Redesigning a minibinder against a peptidase S14

The starting design is a 72-residue minibinder that sits against a peptidase S14 from Alphaproteobacteria, using one strand and one helix. The target sequence may be a single domain of that protein.

Target: MVVELSTLGGDPEVARMMGEDIRFHSELSAERRFVFLGKAAIYSAGATFMSFFARGNRYLTRGTRLMIHERKLCKTLEINGPLTTCIASVKATLHEIEHSIAIQNEGFENLIAGSSVTMDEVLRRAPENWYLEAQEAKTLGLIEGVI

Starting design: GRIPIVEATVQVVDDPDDVQDLRIYVIDRGNEERFRELIDLAIRLARGFIRFAAAHAGPGRPVRVELEVRRQ

Predicted complex (target, then binder):
């Protein structure tokens, strides 16, 4: 199966769902090869989806840009109610943030596995939006080839 | 045994200003069960992509999905 994608980004949870389908089916049969081909742009959650493909099966076209960024949370907390409810609300938000960080780090580990990019480097660059040309991504080992 | 070749060609619509474009090519030489599993997966990915893109969609941005199936 070849999955050809162009995207400026989308829902990161749906990207992870789609990616898990790829990983799950890849692991069910070594005879099945799932190939990712990025065109024009693979931004944000699109790069997350790409990371679920085996590194050796990731390709970008020559003109394609990859963009990796830190996941964002926008949440307004209303602290209004019984005192124990207020505490639980703040703790629930903290747990949500901690969980989101853990999921993001797993995605980064999947992306960089087998590459020359370290977790320290991706964690440093992602908050500032890390744009990569296709050849640059190949040189770093994030993808197998440029078409 | 002989594996039937099923080729479905869909006209490629190129929209350089639409960066929400998914195409899935299924090429399978396996048995009927394996072929069906890959088609079911392709359909799920196509449906998922529509939901994925909706979170980013601005006004007037189309989402393109295309499925091409070849069975050999």
């Amino acid at each position: 199966m070849v999955v050809e994608l162009s995207t400026l980004g989308g829902d990161p949870e749906v990207a992870r769902m789609m990616g898990e389908d790829i990983r799950f089916h890849s692991e069910l049969s070594a005879e099945r090869r799932f190939v990712f081909l990025g065109k024009a742009a693979i931004y944000s959650a699109g790069a997350t989806f790409m990371s679920f493909f085996a590194r050796g099966n990731r390709y970008l076209t020559r003109g394609t840009r990859l963009m990796i960024h830190e996941r964002k949370l926008c949440k307004t907390l209303e602290i209004n109610g019984p005192l124990t409810t207020c505490i639980a609300s703040v703790k629930a938000t903290l747990h949500e943030i901690e969980h989101s960080i853990a999921i993001q780090n797993e995605g980064f580990e999947n992306l960089i596995a087998g590459s020359s990019v370290t977790m320290d480097e991706v964690l440093r660059r992602a908050p500032e939006n890390w744009y990569l040309e296709a050849q640059e991504a190949k040189t770093l080992g994030l993808i197998e080839g440029v078409i | 045994g002989r594996i039937p070749i099923v080729e479905a060609t869909v006209q490629v619509v190129d929209d350089p200003d639409d960066v929400q474009d998914l195409r899935i090519y299924v090429i399978d030489r396996g048995n009927e069960e394996r072929f069906r599993e890959l088609i079911d997966l392709a359909i799920r990915l196509a449906r998922g992509f529509i939901r994925f893109a909706a979170a980013h969609a601005g006004p007037g941005r189309p989402v393109r999905v295309e499925l091409e199936v070849r069975r050999q």

The binder's second strand, from V19 to Y25, pairs backbone to backbone with the target's N-terminal strand and the loop after it. Its first helix lies alongside, with R34 and E37 near the target's E31 and R32. Further along, the binder's L41, L45 and F49 cover a largely nonpolar surface, and its F52 rests by the target's G9, G10 and D11.

Every structure here, like every shift in binding, comes from computation and not from measurement. Each mutant makes one or more changes to the incumbent, the best binder so far, and is compared with it.

Q: What does R23H do on the pairing strand?

A: It is predicted to leave binding about where it was. Like arginine, histidine hydrogen-bonds through its backbone to the target's E4 and lies against that residue. The positive charge near the target's K39 disappears, with no evident benefit. The starting design remains the incumbent.

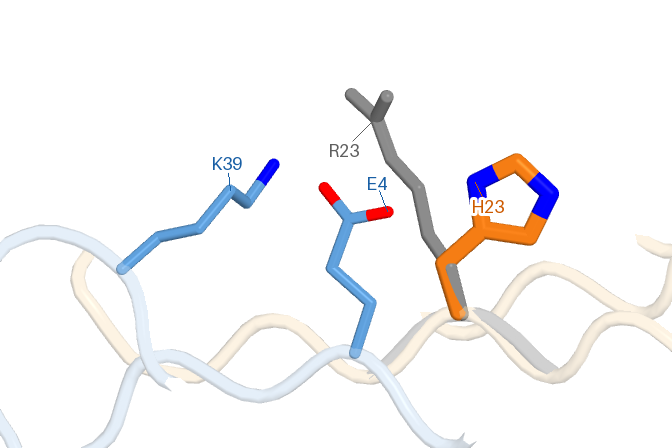
R23H beside the target's E4 and K39, with the old side chain in gray, the new one in orange and target residues in blue. These views use one predicted model apiece and draw its polar contacts as dashes; only those that persist from model to model count as bonds in the text.

Q: How does F49E, on the helix, fare?

A: It is predicted to diminish binding sharply, and the mutant cannot be placed reliably on the target. The binder's phenylalanine covers the target's L5 and M18. Glutamate probably fails here because it brings a charge into greasy surroundings, where giving up water is costly.

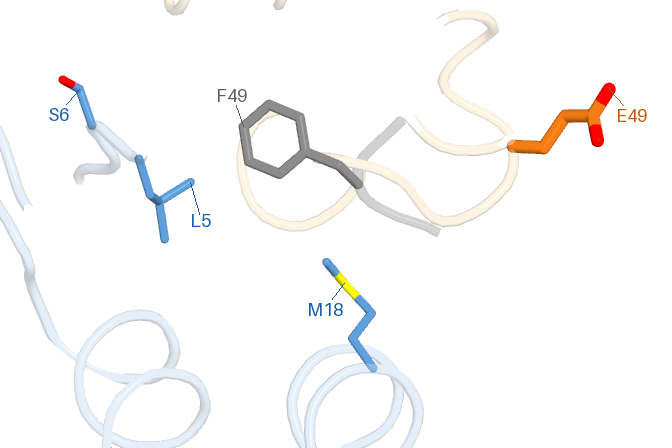
F49E laid onto the earlier design's pose, with the target's L5, S6 and M18.

Q: What about L45R, one helical turn earlier?

A: Predicted binding falls steeply, again with no dependable arrangement of the complex. The leucine nestles against the target's M18, I22 and F49. Arginine is longer and charged, and this hydrophobic patch likely offers it neither room nor a partner.

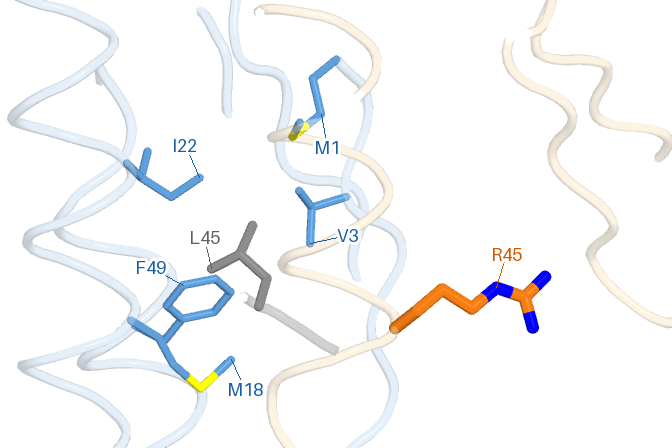
L45R laid onto the earlier design's pose, with the target's M1, V3, M18, I22 and F49.

Q: What comes of Y25F+R51E+F52L?

A: The trio is predicted to diminish binding, and its position on the target is uncertain. In the incumbent, Y25 hydrogen-bonds to the target's E4, R51 leans on the target's V14, and F52 fills the space around the target's G10, V14 and A45. Losing a hydroxyl, reversing a charge or shrinking that filler could each hurt, and this mutant cannot separate them.

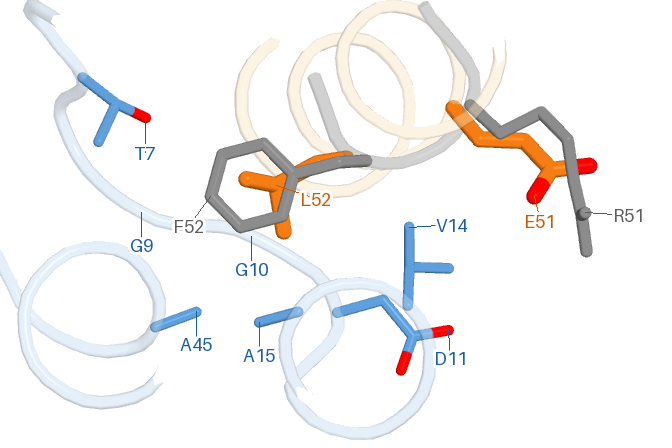
F52L and R51E, with the target's T7, G9, G10, D11, V14, A15 and A45.

Q: How does H56R play out at the end of the helix?

A: Binding is predicted to hold steady. Arginine touches the target's L8 and G9 just as histidine does, which suggests that this edge of the interface can accommodate quite different side chains.

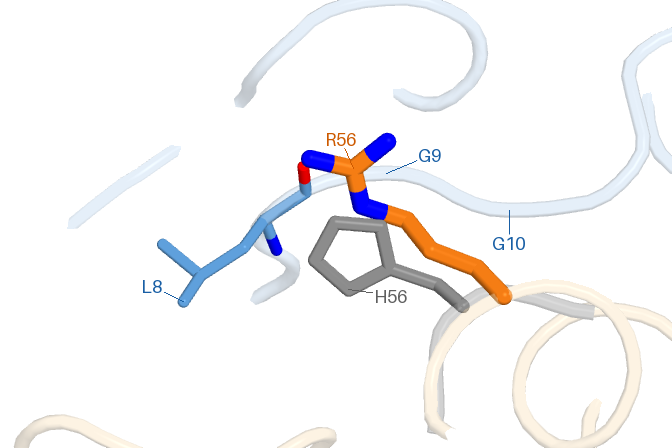
H56R with the target's L8, G9 and G10.

Q: And R23K+R61L?

A: The prediction shows little difference in binding. Lysine keeps the backbone bond to the target's E4, though it no longer lies against that residue or sits close to the target's K39. The binder's position 61, in a loop, has no lasting contact with the target as either residue.

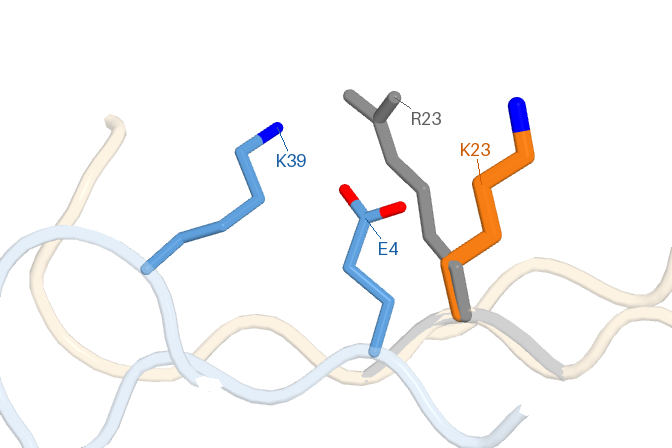
R23K with the target's E4 and K39.

Q: What happens with A42V+R44Q+A55G?

A: Together they are predicted to make no real difference. The binder's position 42 still only grazes the target's M1. Glutamine gives up the salt bridge to the target's D21, and glycine loses touch with the target's G10 and D11. Elsewhere, the binder's H56 reaches the target's G10, while its E37 lets go of the target's R32. The lost contacts may be dispensable, or gains may offset them.

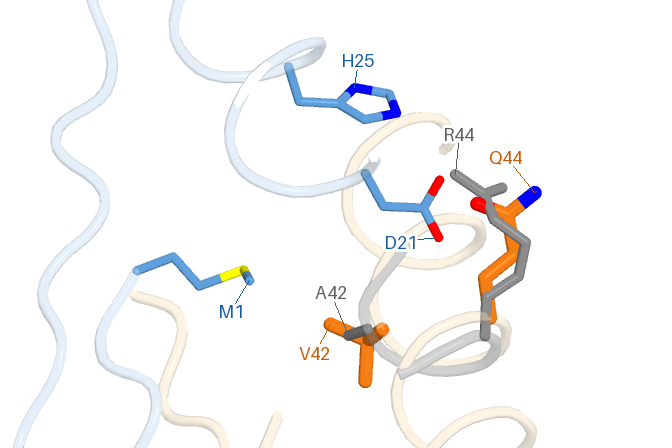
R44Q and A42V with the target's M1, D21 and H25.

Q: How does R23N compare?

A: Predicted binding is essentially unchanged. Asparagine keeps both the backbone bond and the side-chain contact with the target's E4. With arginine, histidine, lysine and asparagine performing alike, the backbone seems to do the work at this position.

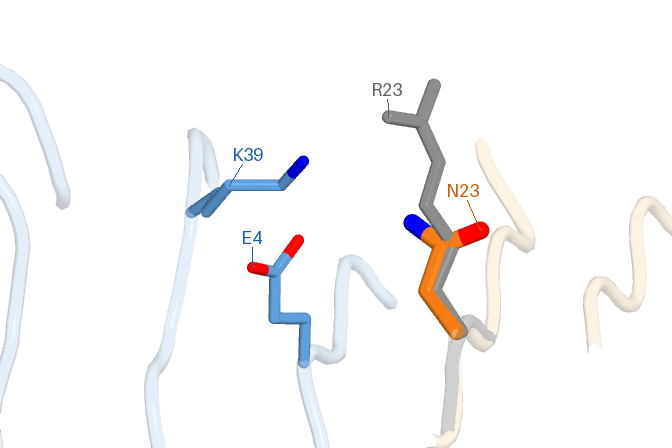
R23N with the target's E4 and K39.

Q: What does I24L do next door?

A: It is predicted to neither boost nor diminish binding appreciably. The side chain shifts its contact from the target's M1 to its V3, and the binder's L45 loses the target's F49. Trading one nonpolar neighbor for another appears to be an even exchange.

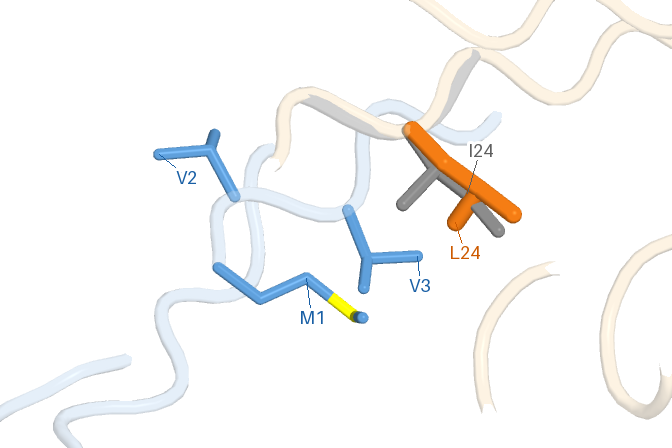
I24L with the target's M1, V2 and V3.

Q: What is the effect of R34Y+E37S, early in the helix?

A: Binding comes out about level in the prediction. The binder's R34 has a salt bridge to the target's E31 but sits near the like charge of the target's R32, and tyrosine replaces both interactions by lying against that arginine. Serine drops the binder's bridge to the same R32. Relieved repulsion may balance the lost attractions.

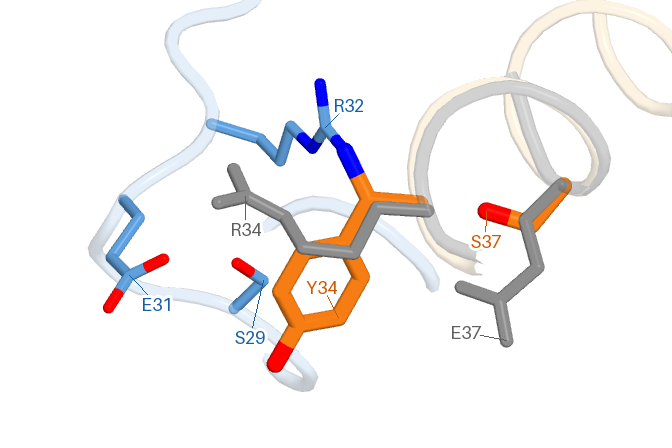
R34Y and E37S with the target's S29, E31 and R32.

Q: How does A42R fare?

A: A large loss of binding is predicted, with no trustworthy placement of the binder. The alanine hardly reaches the target's M1, so lost contact is a poor explanation. Since valine was tolerated in an earlier combination, a long, charged side chain may crowd the interface or disturb the binder's own core.

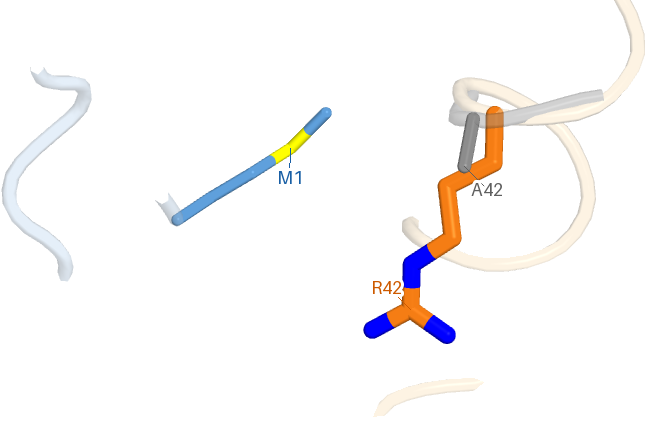
A42R with the target's M1.

Q: What about L22A+E37S?

A: This pair is predicted to diminish binding, and the model is unsure how the mutant sits. The binder's L22 rests on the target's L5, a contact that alanine is probably too short to keep. E37S already appeared in a neutral mutant, so L22A is the likelier cause, though it is not tested alone.

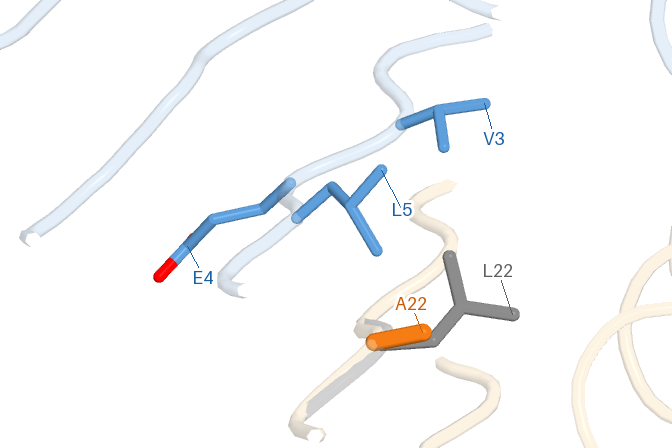
L22A with the target's V3, E4 and L5.

Q: What does L38D do on the helix?

A: It is predicted to boost binding, and this mutant becomes the incumbent. Leucine touches the target's M1 and F34, whereas aspartate keeps the former and forms a salt bridge with the target's R32. The binder's I24 also gains the target's V3 and its R44 hydrogen-bonds to the target's H25, while its L45 loses the target's I22. A charge probably suits position 38 because an opposite charge is within reach.

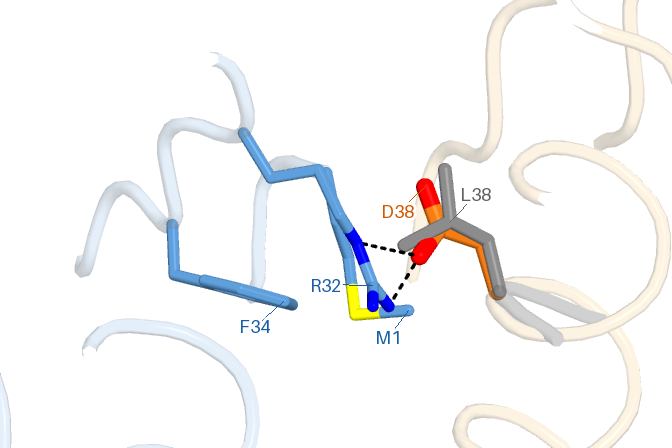
L38D with the target's M1, R32 and F34.

Q: What comes of adding R34L+G48A+F52M?

A: The set is predicted to boost binding greatly, and all three changes carry forward. Leucine lies against the target's E31 and R32, giving up a salt bridge but also a repulsion. Alanine settles onto the target's M18, which glycine only brushes, and generally stabilizes helices. Methionine loses the target's T7 and G9 but reaches its M18, keeping the backbone bond to its D11. The binder's Q20 also gains a hydrogen bond to the backbone of the target's L8. Better coverage of the target's M18 is a plausible reason, but no single change can claim the credit.

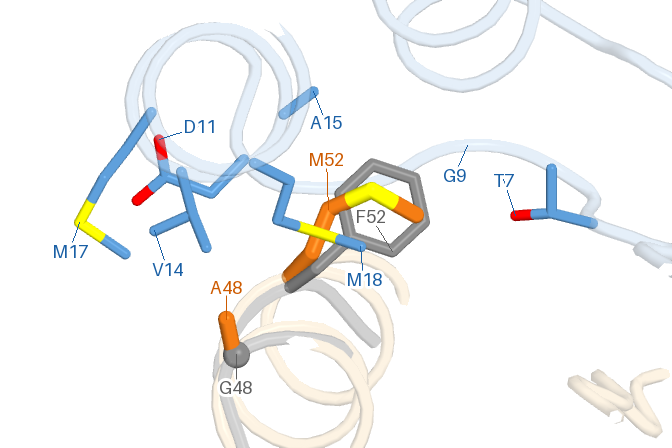
F52M and G48A with the target's T7, G9, D11, V14, A15, M17 and M18.

Q: How does Q20A+L34A+A55R play out?

A: It is predicted to diminish binding severely. The binder's Q20 hydrogen-bonds to the target's T7 and the backbone of its L8, and alanine keeps no stable contact there. Alanine at 34 retains the target's R32 but not its E31. Arginine at 55 gains a salt bridge to the target's D11 while losing its G10. The missing glutamine bonds are a natural suspect, though the changes are not separated.

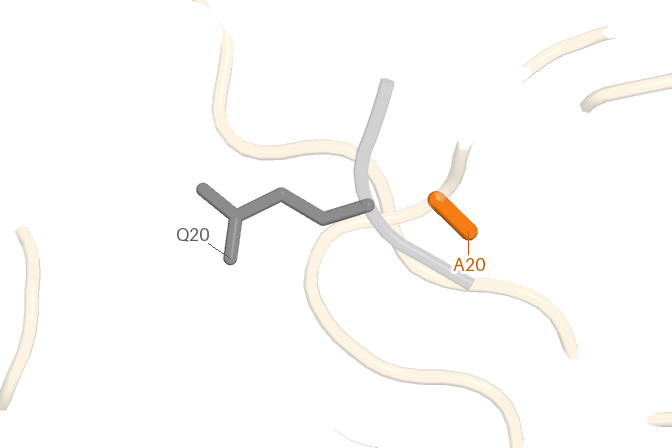
Q20A with the old binder laid onto the new pose, where no target residue is near enough to draw.

Q: What does D21T do on the binder's pairing strand?

A: Predicted binding drops a long way. Threonine keeps the backbone bond to the target's S6, so the local contacts don't explain the loss. Elsewhere, the binder's Q20 loses its bond to the backbone of the target's L8, and its A55 leaves the target's G10, which may signal a small shift in how it sits.

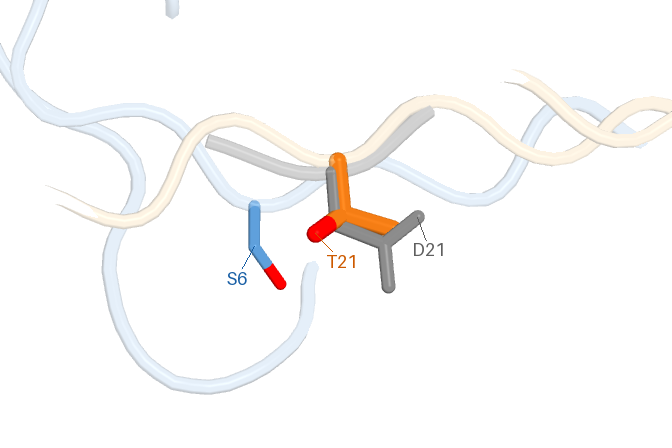
D21T with the target's S6.

Q: What about D21T+E66T?

A: This pair is predicted to boost binding, and it becomes the incumbent. T21 again bonds to the backbone of the target's S6, and position 66, on the binder's third strand, has no persistent target contact before or after. The binder's R23 gains a salt bridge to the target's E4, while its D18 eases off the target's L8. E66T is the only difference from the previous mutant, yet the contacts hardly explain such a reversal. Threonine favors strands, so an effect on the binder's own sheet is possible.

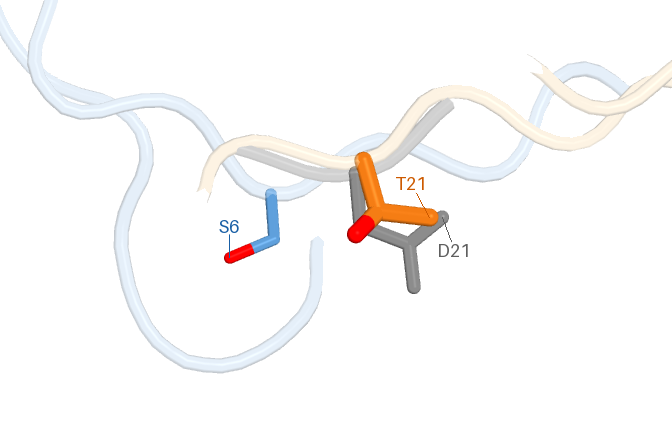
D21T, here from the double mutant, with the target's S6.

Q: How does D18G fare, at the start of the pairing strand?

A: Binding is predicted to diminish, so the incumbent stays. Both aspartate and glycine merely skim the target's L8. Farther away, the binder's Y25 and N31 lose hydrogen bonds to the target's E4 and E31, respectively. Glycine may loosen the strand, but the local contacts give no direct explanation.

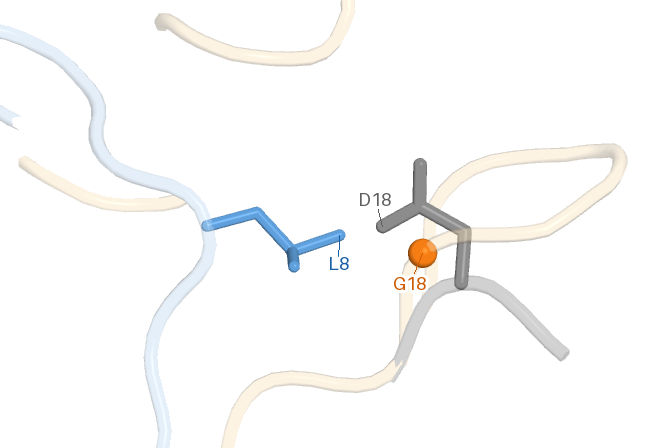
D18G with the target's L8.

Q: What happens with I24L+Y25R?

A: The pair is predicted to diminish binding. Leucine keeps the target's V3 but loses its M1. Arginine preserves the backbone bond to the target's V2 and forms a salt bridge with its E4, but gives up tyrosine's snug fit against both. The binder's Q20 also loosens its hold on the target's L8 and G9. I24L was neutral in the starting design, which points tentatively to Y25R.

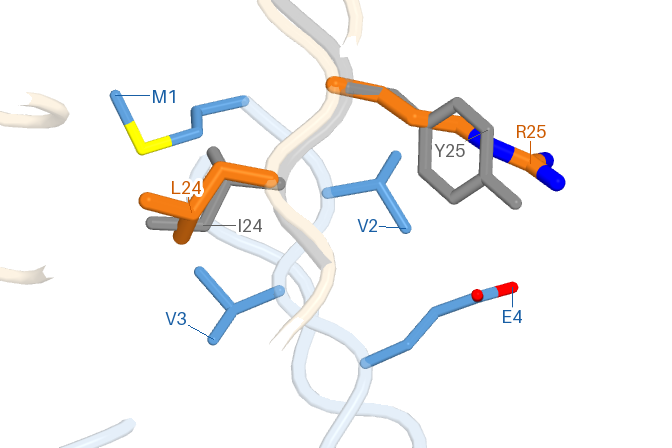
Y25R and I24L with the target's M1, V2, V3 and E4.

The best design overall is therefore D21T+R34L+L38D+G48A+F52M+E66T. It is predicted to bind far more strongly than the starting design, and its interface is modelled with confidence.

Final design: GRIPIVEATVQVVDDPDDVQTLRIYVIDRGNEELFREDIDLAIRLARAFIRMAAAHAGPGRPVRVTLEVRRQ

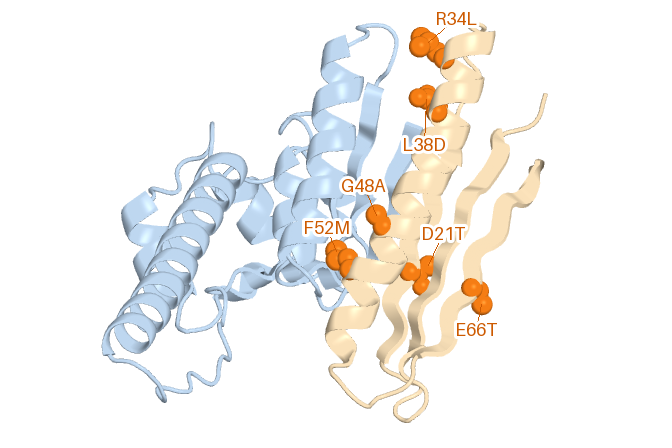
The whole final complex, with the target in pale blue, the binder in pale orange and side chains that differ from the start as orange spheres.

So what does this target want? The predictions favor a binder strand that pairs with the backbone of the target's V2, E4 and S6. Along that strand, they favor glutamine at 20 to hydrogen-bond with the target's T7 and the loop beyond, nonpolar side chains at 22 and 24, and tyrosine at 25, though much of this evidence comes from combined changes. Position 23 accepts several polar side chains. Threonine at 21 is favored only alongside threonine at 66.

On the binder's helix, the predictions favor hydrophobic residues at 45 and 49 over the target's M18 and L5, with L41, never varied, beside them. Alanine at 48 and methionine at 52 add to that cover, and are favored as a set with leucine at 34. At the rim, aspartate at 38 suits the target's R32.

The predictions argue against charges at the binder's 45 and 49, arginine at 42 and glycine at 18. They also discourage, less certainly, trimming its Q20 or L22 to alanine. A new salt bridge is no guarantee: the mutants that added one at 25 or 55 both lose predicted binding, while the one at 38, which keeps its contact with the target's M1, gains.